# Substitutions in a minibinder against a colicin D immunity protein domain

Target, a colicin D immunity protein domain-containing protein from Pseudomonadota: MKRFPAIESVLKTIFNAEDGLSEDVAIRLYQRTAKSSYSNLKAELEEAFASDAVCWRDMLLTEEYEVFDADSEQEAKAYARKILWDPLFLRAPEQ

Starting binder, 90 residues: NNNRVNFNYGGPPLSLTSQIYLKIGDIVNKIVAKLLDIIDKLDPESKGGRKMINKLFAIIFKLIRFKRWLTRKVRKIEEKRYKKRKGLPQ

Predicted complex (target, then binder):
């Protein structure tokens, strides 16, 4: 069940390791396309980062795509913040 | 750098064909970066600037699709090499 379809779409299409973009190029592409392509994205990010029920390790490493194989949930959430939140908003989401 | 992709299954170095494909992919990444540099210099408020930006994004997404195809080819090549080394069905 897809609770966060806009986040999943971004991870699958821009940050998927199979595509082989360097992190900086992927972030630049994301910044330029996010608002025009992912209108619900900000709301999803706010909910996902505020929720204690979200498993970021599972969000970043699925059967469909591989973004980052974190060693801990804390590392996964920090990485997700670096690539999804920080490039668009320049503010820490409320923890 | 794409440190999280494992092509070799813990075996010997990648085949020469795979190494070439990955090097082509690195060049594509650099081309995409340069196209983004060009986009950054265009005026999105002008009609000509907006039109060129749209064309450059179309090229960028085609390049990304090509790079994905290269990565999938490497995975197929290295999976076949792994199965042959282990005597598994092709």
């Amino acid at each position: 069940m897809k609770r966060f379809p806009a986040i999943e779409s971004v991870l699958k299409t821009i940050f998927n390791a199979e595509d082989g973009l360097s992190e900086d190029v992927a972030i630049r592409l994301y910044q330029r396309t996010a608002k025009s392509s992912y209108s619900n994205l900000k709301a999803e990010l706010e909910e996902a980062f505020a929720s204690d029920a979200v498993c970021w390790r599972d969000m970043l490493l699925t059967e469909e795509y591989e973004v980052f194989d974190a060693d801990s949930e804390q590392e996964a959430k920090a990485y997700a913040r670096k690539i999804l939140w920080d490039p668009l908003f320049l503010r820490a989401p409320e923890q | 750098n794409n440190n999280r992709v494992n092509f070799n299954y813990g075996g010997p170095p990648l085949s020469l064909t795979s190494q070439i494909y990955l090097k082509i992919g690195d060049i594509v990444n650099k081309i995409v970066a340069k196209l983004l540099d060009i986009i950054d210099k265009l005026d999105p408020e002008s009609k000509g600037g907006r039109k060129m930006i749209n064309k450059l994004f179309a090229i960028i997404f085609k390049l990304i699709r090509f790079k994905r195809w290269l990565t999938r080819k490497v995975r197929k090549i290295e999976e076949k090499r792994y199965k042959k080394r282990k005597g598994l069905p092709q």

The site centres on target residues 17 to 33. Acidic Glu18 and Asp19 lie at one end, basic Arg28 and Arg32 toward the other, and Leu21, Val25 and Leu29 provide nonpolar surface. The binder meets it with two helices and an N-terminal loop. All structures and binding outcomes here are computed, not measured. Each mutant is built on and compared with the reference, the best design so far.

1. R4H/N29E. Binder Arg4, in the loop, has no stable contact, while Asn29 in helix 1 hydrogen-bonds to the backbone and side chain of target Ser22. The predicted binding outlook is positive, and the mutant becomes the reference. Glu29 keeps both bonds and adds packing against target Leu21 and Ser22, and His4 grazes target Ala17. Glutamate's reach and charge may suit Ser22, though neither substitution is tested alone.

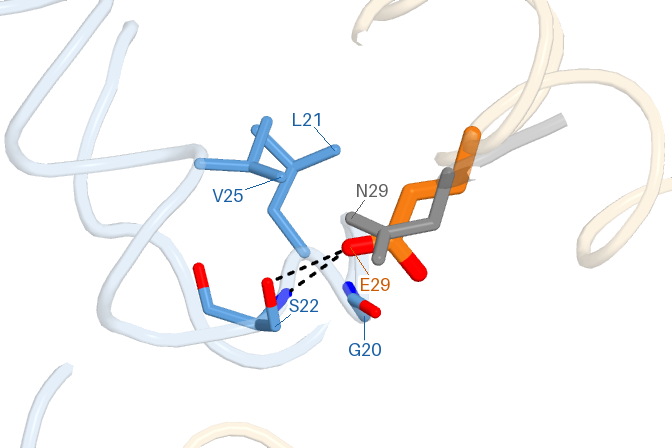
N29E beside target Leu21 and Ser22, with the old side chain gray, the new one orange and target residues blue. In every panel, a dashed line is a polar contact in that particular model; the text counts only contacts that most of the models share.

2. K30F. Binder Lys30, in helix 1, makes no lasting contact with the target. The binder's modelled hold is essentially unchanged, and the reference stays. Phe30 finds no partner either, which probably explains why such different chemistry matters so little.

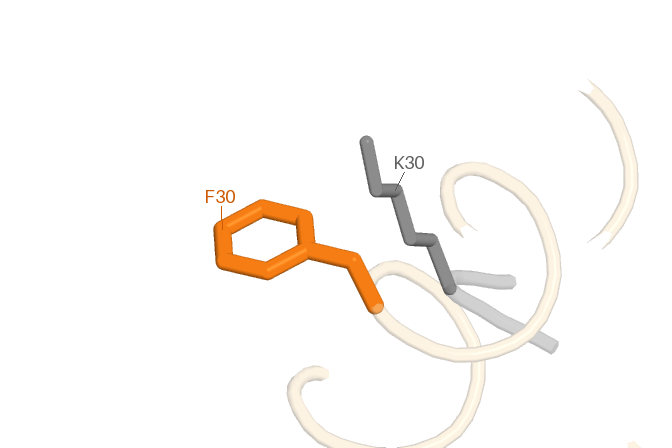
K30F, with no target residue near enough to draw.

3. E29Y. Binder Glu29 rests against target Leu21 and hydrogen-bonds to Ser22. The mutant is predicted to lose a great deal of affinity and is dropped. It has no reliable bound structure from which to read contacts, but a bulky ring may be a poor replacement for the carboxylate at target Ser22.

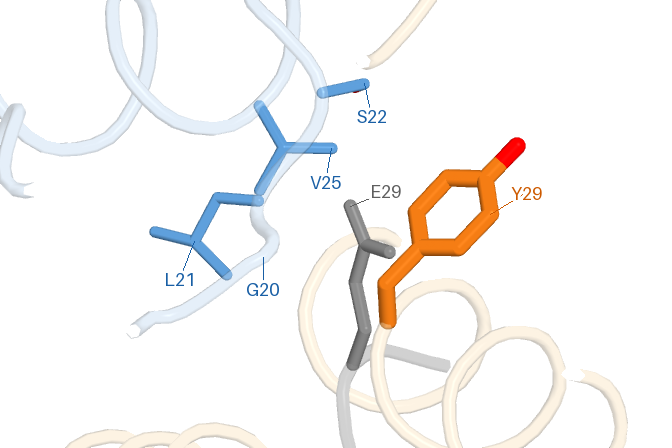
E29Y with target Gly20, Leu21, Ser22 and Val25.

4. E29D/T71R. Binder Glu29 engages target Leu21 and Ser22, while Thr71 in helix 2 contacts target Glu18 and bonds to its backbone. The computed result is a regression from the reference, which stays. Arg71 bonds to the backbone of target Ala17 and Glu18, but Asp29 only brushes Gly20, and binder Arg75 loses its salt bridge to Glu18. Aspartate seems too short to reach Ser22, although either substitution could be costly.

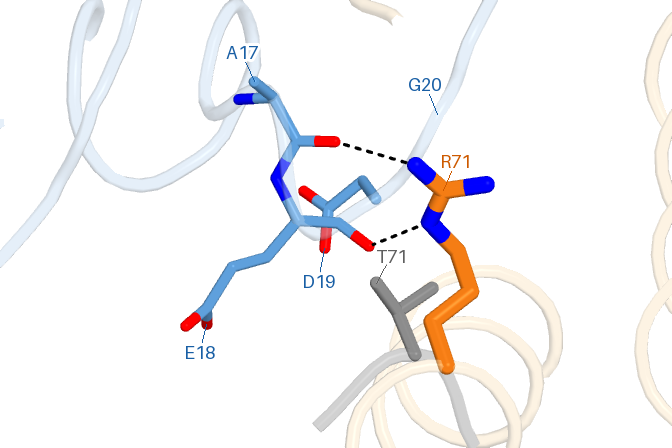
T71R with target Ala17, Glu18, Asp19 and Gly20.

5. F57Y/R68Q. In helix 2, binder Phe57 lies against target Leu29, Arg32 and Thr33, and Arg68 forms a salt bridge with target Asp19. The prediction is reduced binding, so neither is kept. Tyr57 retains the packing and bonds to the Arg32 backbone. Gln68 touches Asp19 without pairing charges, and binder Phe61 and Arg72 lose their links to target Thr33 and Glu18, respectively. The cost could lie in disturbed packing or lost charge pairs.

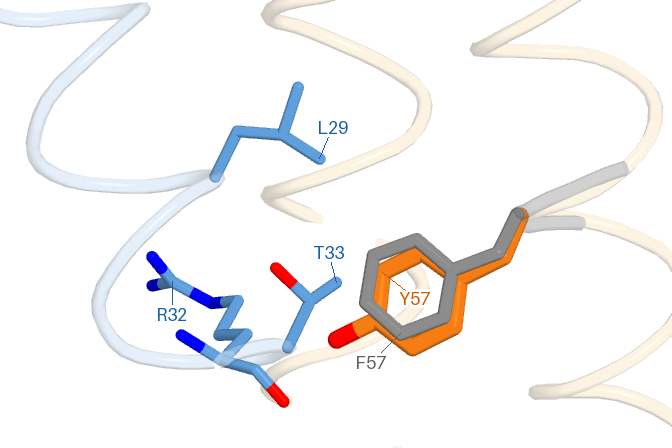
F57Y with target Leu29, Arg32 and Thr33.

6. N3M. Binder Asn3, in the loop, hydrogen-bonds to the backbone of target Leu21. Binding holds steady in the model, and the reference stands. Met3 makes no persistent contact, suggesting that the bond contributes little.

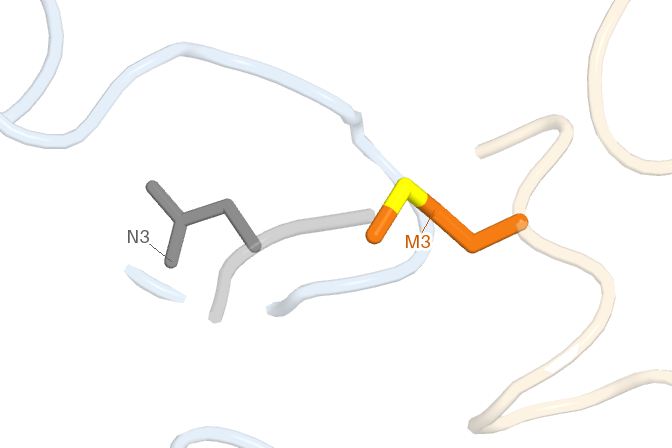
N3M, with the old binder laid onto the new pose and no target residue close enough to show.

7. L36E/P44D. Binder Leu36, in helix 1, sits against target Arg28 and Leu29, while Pro44, in a loop, has no regular partner. The predicted outlook is negative, and the pair is discarded. Yet Glu36 forms a salt bridge with target Arg28, along with hydrogen bonds, and Asp44 pairs with target Arg32 and Lys35. These gains may not repay the cost of stripping water from a carboxylate at position 36, or losing proline may loosen the loop.

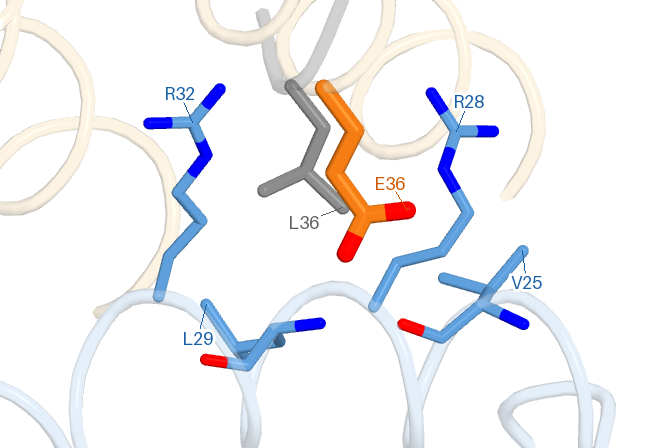
L36E with target Val25, Arg28, Leu29 and Arg32.

8. I64R/R75Y. In helix 2, binder Ile64 contacts target Asp19 and Leu21, and Arg75 forms a salt bridge with target Glu18. The binder's predicted hold is far weaker, and the reference stays. No dependable pose emerges. Placing a charge beside Leu21 and removing one beside Glu18 are both plausible causes.

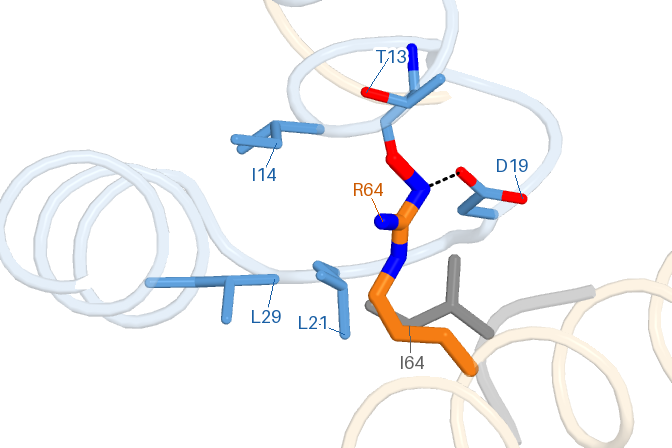
I64R with target Ile14, Asp19, Leu21 and Leu29.

9. F57L. Binder Phe57 touches target Leu29, Arg32 and Thr33. The mutant gains predicted affinity and becomes the reference. Leu57 touches only Thr33, while binder Lys67 regains a hydrogen bond to the backbone of target Gly20. Reduced packing does not itself explain the gain, but a smaller side chain may let the helix settle better.

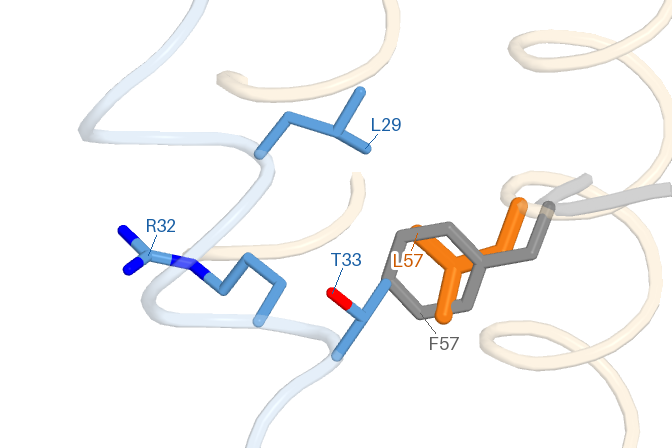
F57L with target Leu29, Arg32 and Thr33.

10. H4Q/R68N. Binder His4 now lies against target Gly20, while Arg68 contacts target Glu18 and pairs with Asp19. Computed binding shows no real change from the reference, which is retained. Gln4 bonds to the Gly20 backbone and Asn68 to Asp19, while binder Arg72 loses its bridge to Glu18. The new hydrogen bonds may compensate, or these salt bridges may be dispensable.

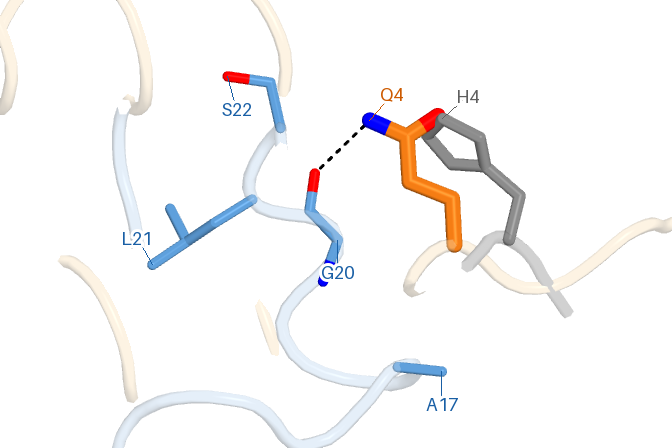
H4Q with target Ala17, Gly20, Leu21 and Ser22.

11. L36Y/D40Q. In helix 1, binder Leu36 contacts target Arg28 and Leu29, and Asp40 bridges target Arg28 and Arg32. The prediction is sharply reduced binding, and neither is kept. The binder cannot be placed with confidence. Tyrosine may crowd the site, and glutamine lacks the charge that complements the arginines, but the effects cannot be separated.

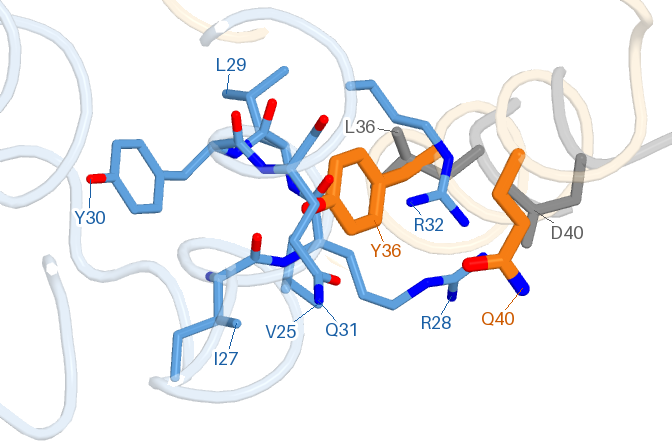
L36Y/D40Q laid onto the earlier design's pose, near target Arg28, Leu29 and Arg32.

12. N3I/I60L. Binder Asn3 now bonds to the backbone of target Val67 and touches Phe68, while Ile60 in helix 2 meets target Leu29. Modelled binding drops, so the reference stands. Ile3 spreads over target Ala17 and residues 66 to 69, but Leu60 scarcely reaches Leu29. Isoleucine's branching may fit better at position 60, though the loop substitution could also contribute.

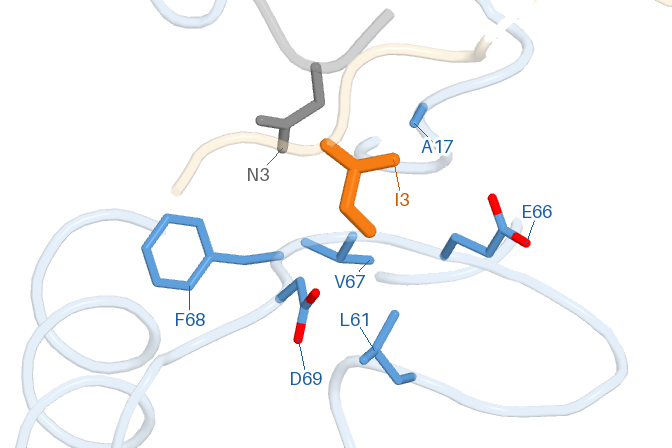
N3I near target Ala17, Val67 and Phe68, with the old binder laid onto the new pose.

13. N3K. Binder Asn3 contacts target Val67 and Phe68. The mutant is expected to keep about the same affinity and is not adopted. Lys3 holds no steady contact, again suggesting that the asparagine's interactions are expendable.

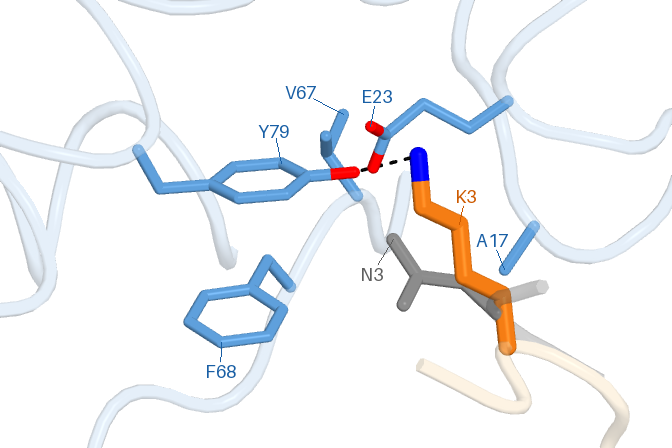
N3K with target Ala17, Glu23, Val67, Phe68 and Tyr79.

14. F61V. Binder Phe61, in helix 2, nestles against target Ile14, Leu29 and Thr33. The computed result is a large regression, and the reference stays. Val61 keeps none of these contacts, most likely because it is too short to fill the space the ring occupies.

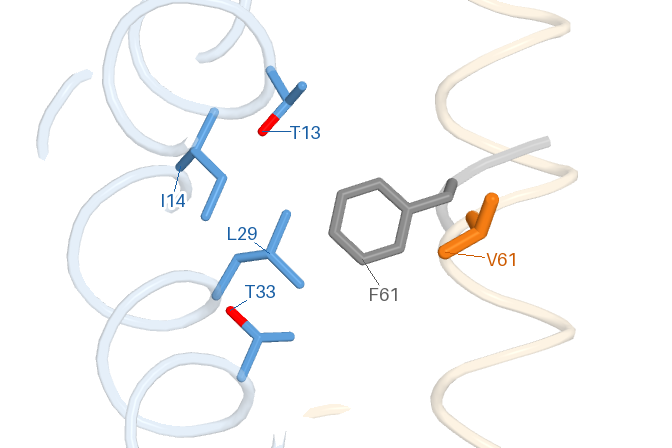
F61V with target Thr13, Ile14, Leu29 and Thr33.

15. N2I. Binder Asn2, in the loop, only skims target Leu21. The prediction is no appreciable effect on binding, and Asn2 remains. Ile2 has no stable partner, and binder Lys67 loses its bond to target Gly20. Neither lost interaction appears to matter much.

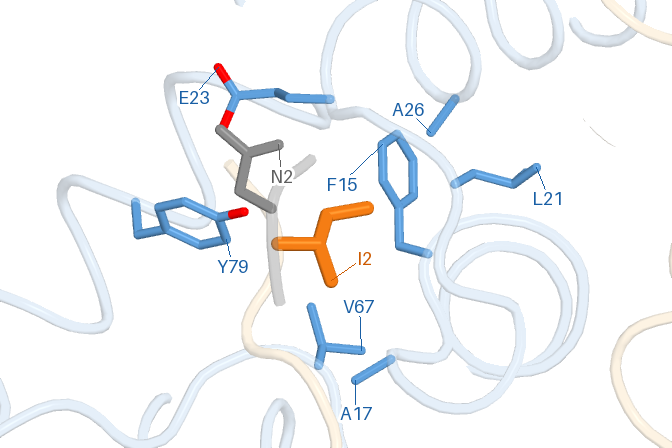
N2I with target residues including Ala17, Leu21 and Val67.

16. H4Y/K67Y. Binder His4 touches target Gly20, while Lys67 in helix 2 runs along target Asp19, Gly20 and Leu21 and bonds to the Gly20 backbone. The predicted outlook is negative, and the pair is dropped. Tyr4 makes only glancing contacts, and Tyr67 keeps Asp19 and Gly20 but loses Leu21 and the bond. A rigid ring may follow this turn less well than a flexible chain, although H4Y may share the cost.

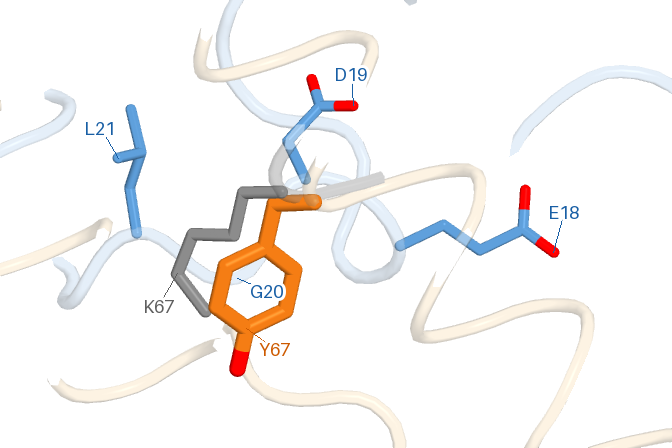
K67Y with target Glu18, Asp19, Gly20 and Leu21.

17. V5K/E29Y. Binder Val5, in the loop, grazes target Ala17, while Glu29 contacts target Leu21 and Val25 and bonds to Ser22. The binder's modelled hold is weaker, and the reference stays. Lys5 has no lasting contact. Tyr29 still reaches Leu21, Val25 and the Ser22 side chain but lacks the backbone bond. Together with mutants 3 and 4, this suggests that glutamate's length and carboxylate both matter.

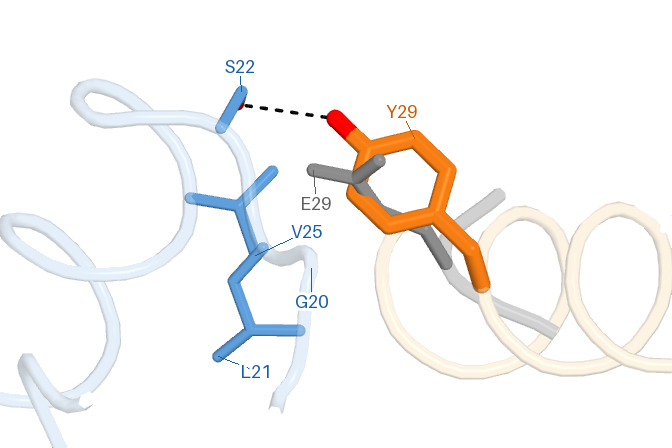
E29Y beside target Gly20, Leu21, Ser22 and Val25.

18. F61M. Binder Phe61 spans target Ile14, Leu29 and Thr33. Binding drops in the model, so phenylalanine remains. Met61 retains only Leu29. The loss is smaller than with valine, consistent with a longer nonpolar chain partly replacing the ring.

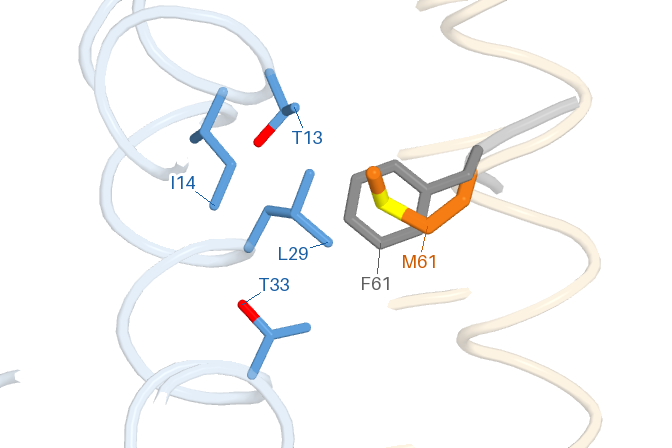
F61M with target Thr13, Ile14, Leu29 and Thr33.

19. R65E/K67M. In helix 2, binder Arg65 has no steady partner on the target, while Lys67 lines target Asp19 to Leu21 and bonds to Gly20. The mutant gains predicted affinity and becomes the reference. Met67 keeps the packing without the bond, and Glu65 stays out of contact. Methionine may offer the same fit without burying a charge, or Glu65 may temper the binder's positive charge. Neither is tested alone.

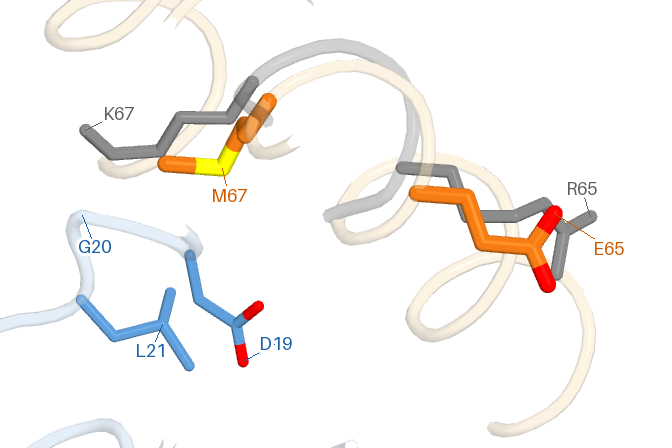
R65E/K67M with target Asp19, Gly20 and Leu21.

The best design overall carries R4H/N29E/F57L/R65E/K67M and is predicted to bind far better than the start, with a confidently modelled interface.

Final binder: NNNHVNFNYGGPPLSLTSQIYLKIGDIVEKIVAKLLDIIDKLDPESKGGRKMINKLLAIIFKLIEFMRWLTRKVRKIEEKRYKKRKGLPQ

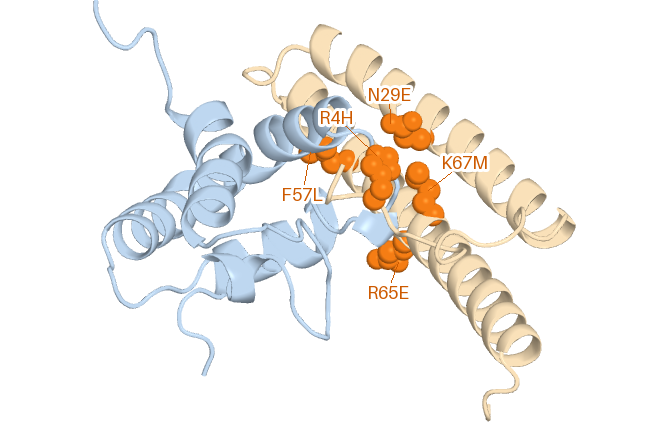
The final complex, with the target pale blue, the binder pale orange and side chains that differ from the start as orange spheres.

In binder helix 1, the predictions favor glutamate at 29 to hydrogen-bond with target Ser22. Paired substitutions also support leucine at 36 and an acid at 40, which joins binder Asp37 in facing the target's Arg28 and Arg32 patch. In helix 2, single substitutions favor phenylalanine at 61 against target Ile14, Leu29 and Thr33, and leucine over phenylalanine at 57. Less direct evidence supports isoleucine at 60 and 64, and methionine at 67 together with glutamate at 65. Binder Thr71 and the arginines at 68, 72 and 75 meet the acidic end of the site, though some of that charge pairing appears replaceable.

The predictions argue against tyrosine or aspartate at binder position 29 and smaller side chains at 61. Charge or bulk at 36, charge at 64 and a ring at 67 also look unfavorable, though these, like Asp29, appear only in double mutants. Single substitutions at 2, 3 and 30 make little difference, and extra contacts alone do not ensure better predicted binding.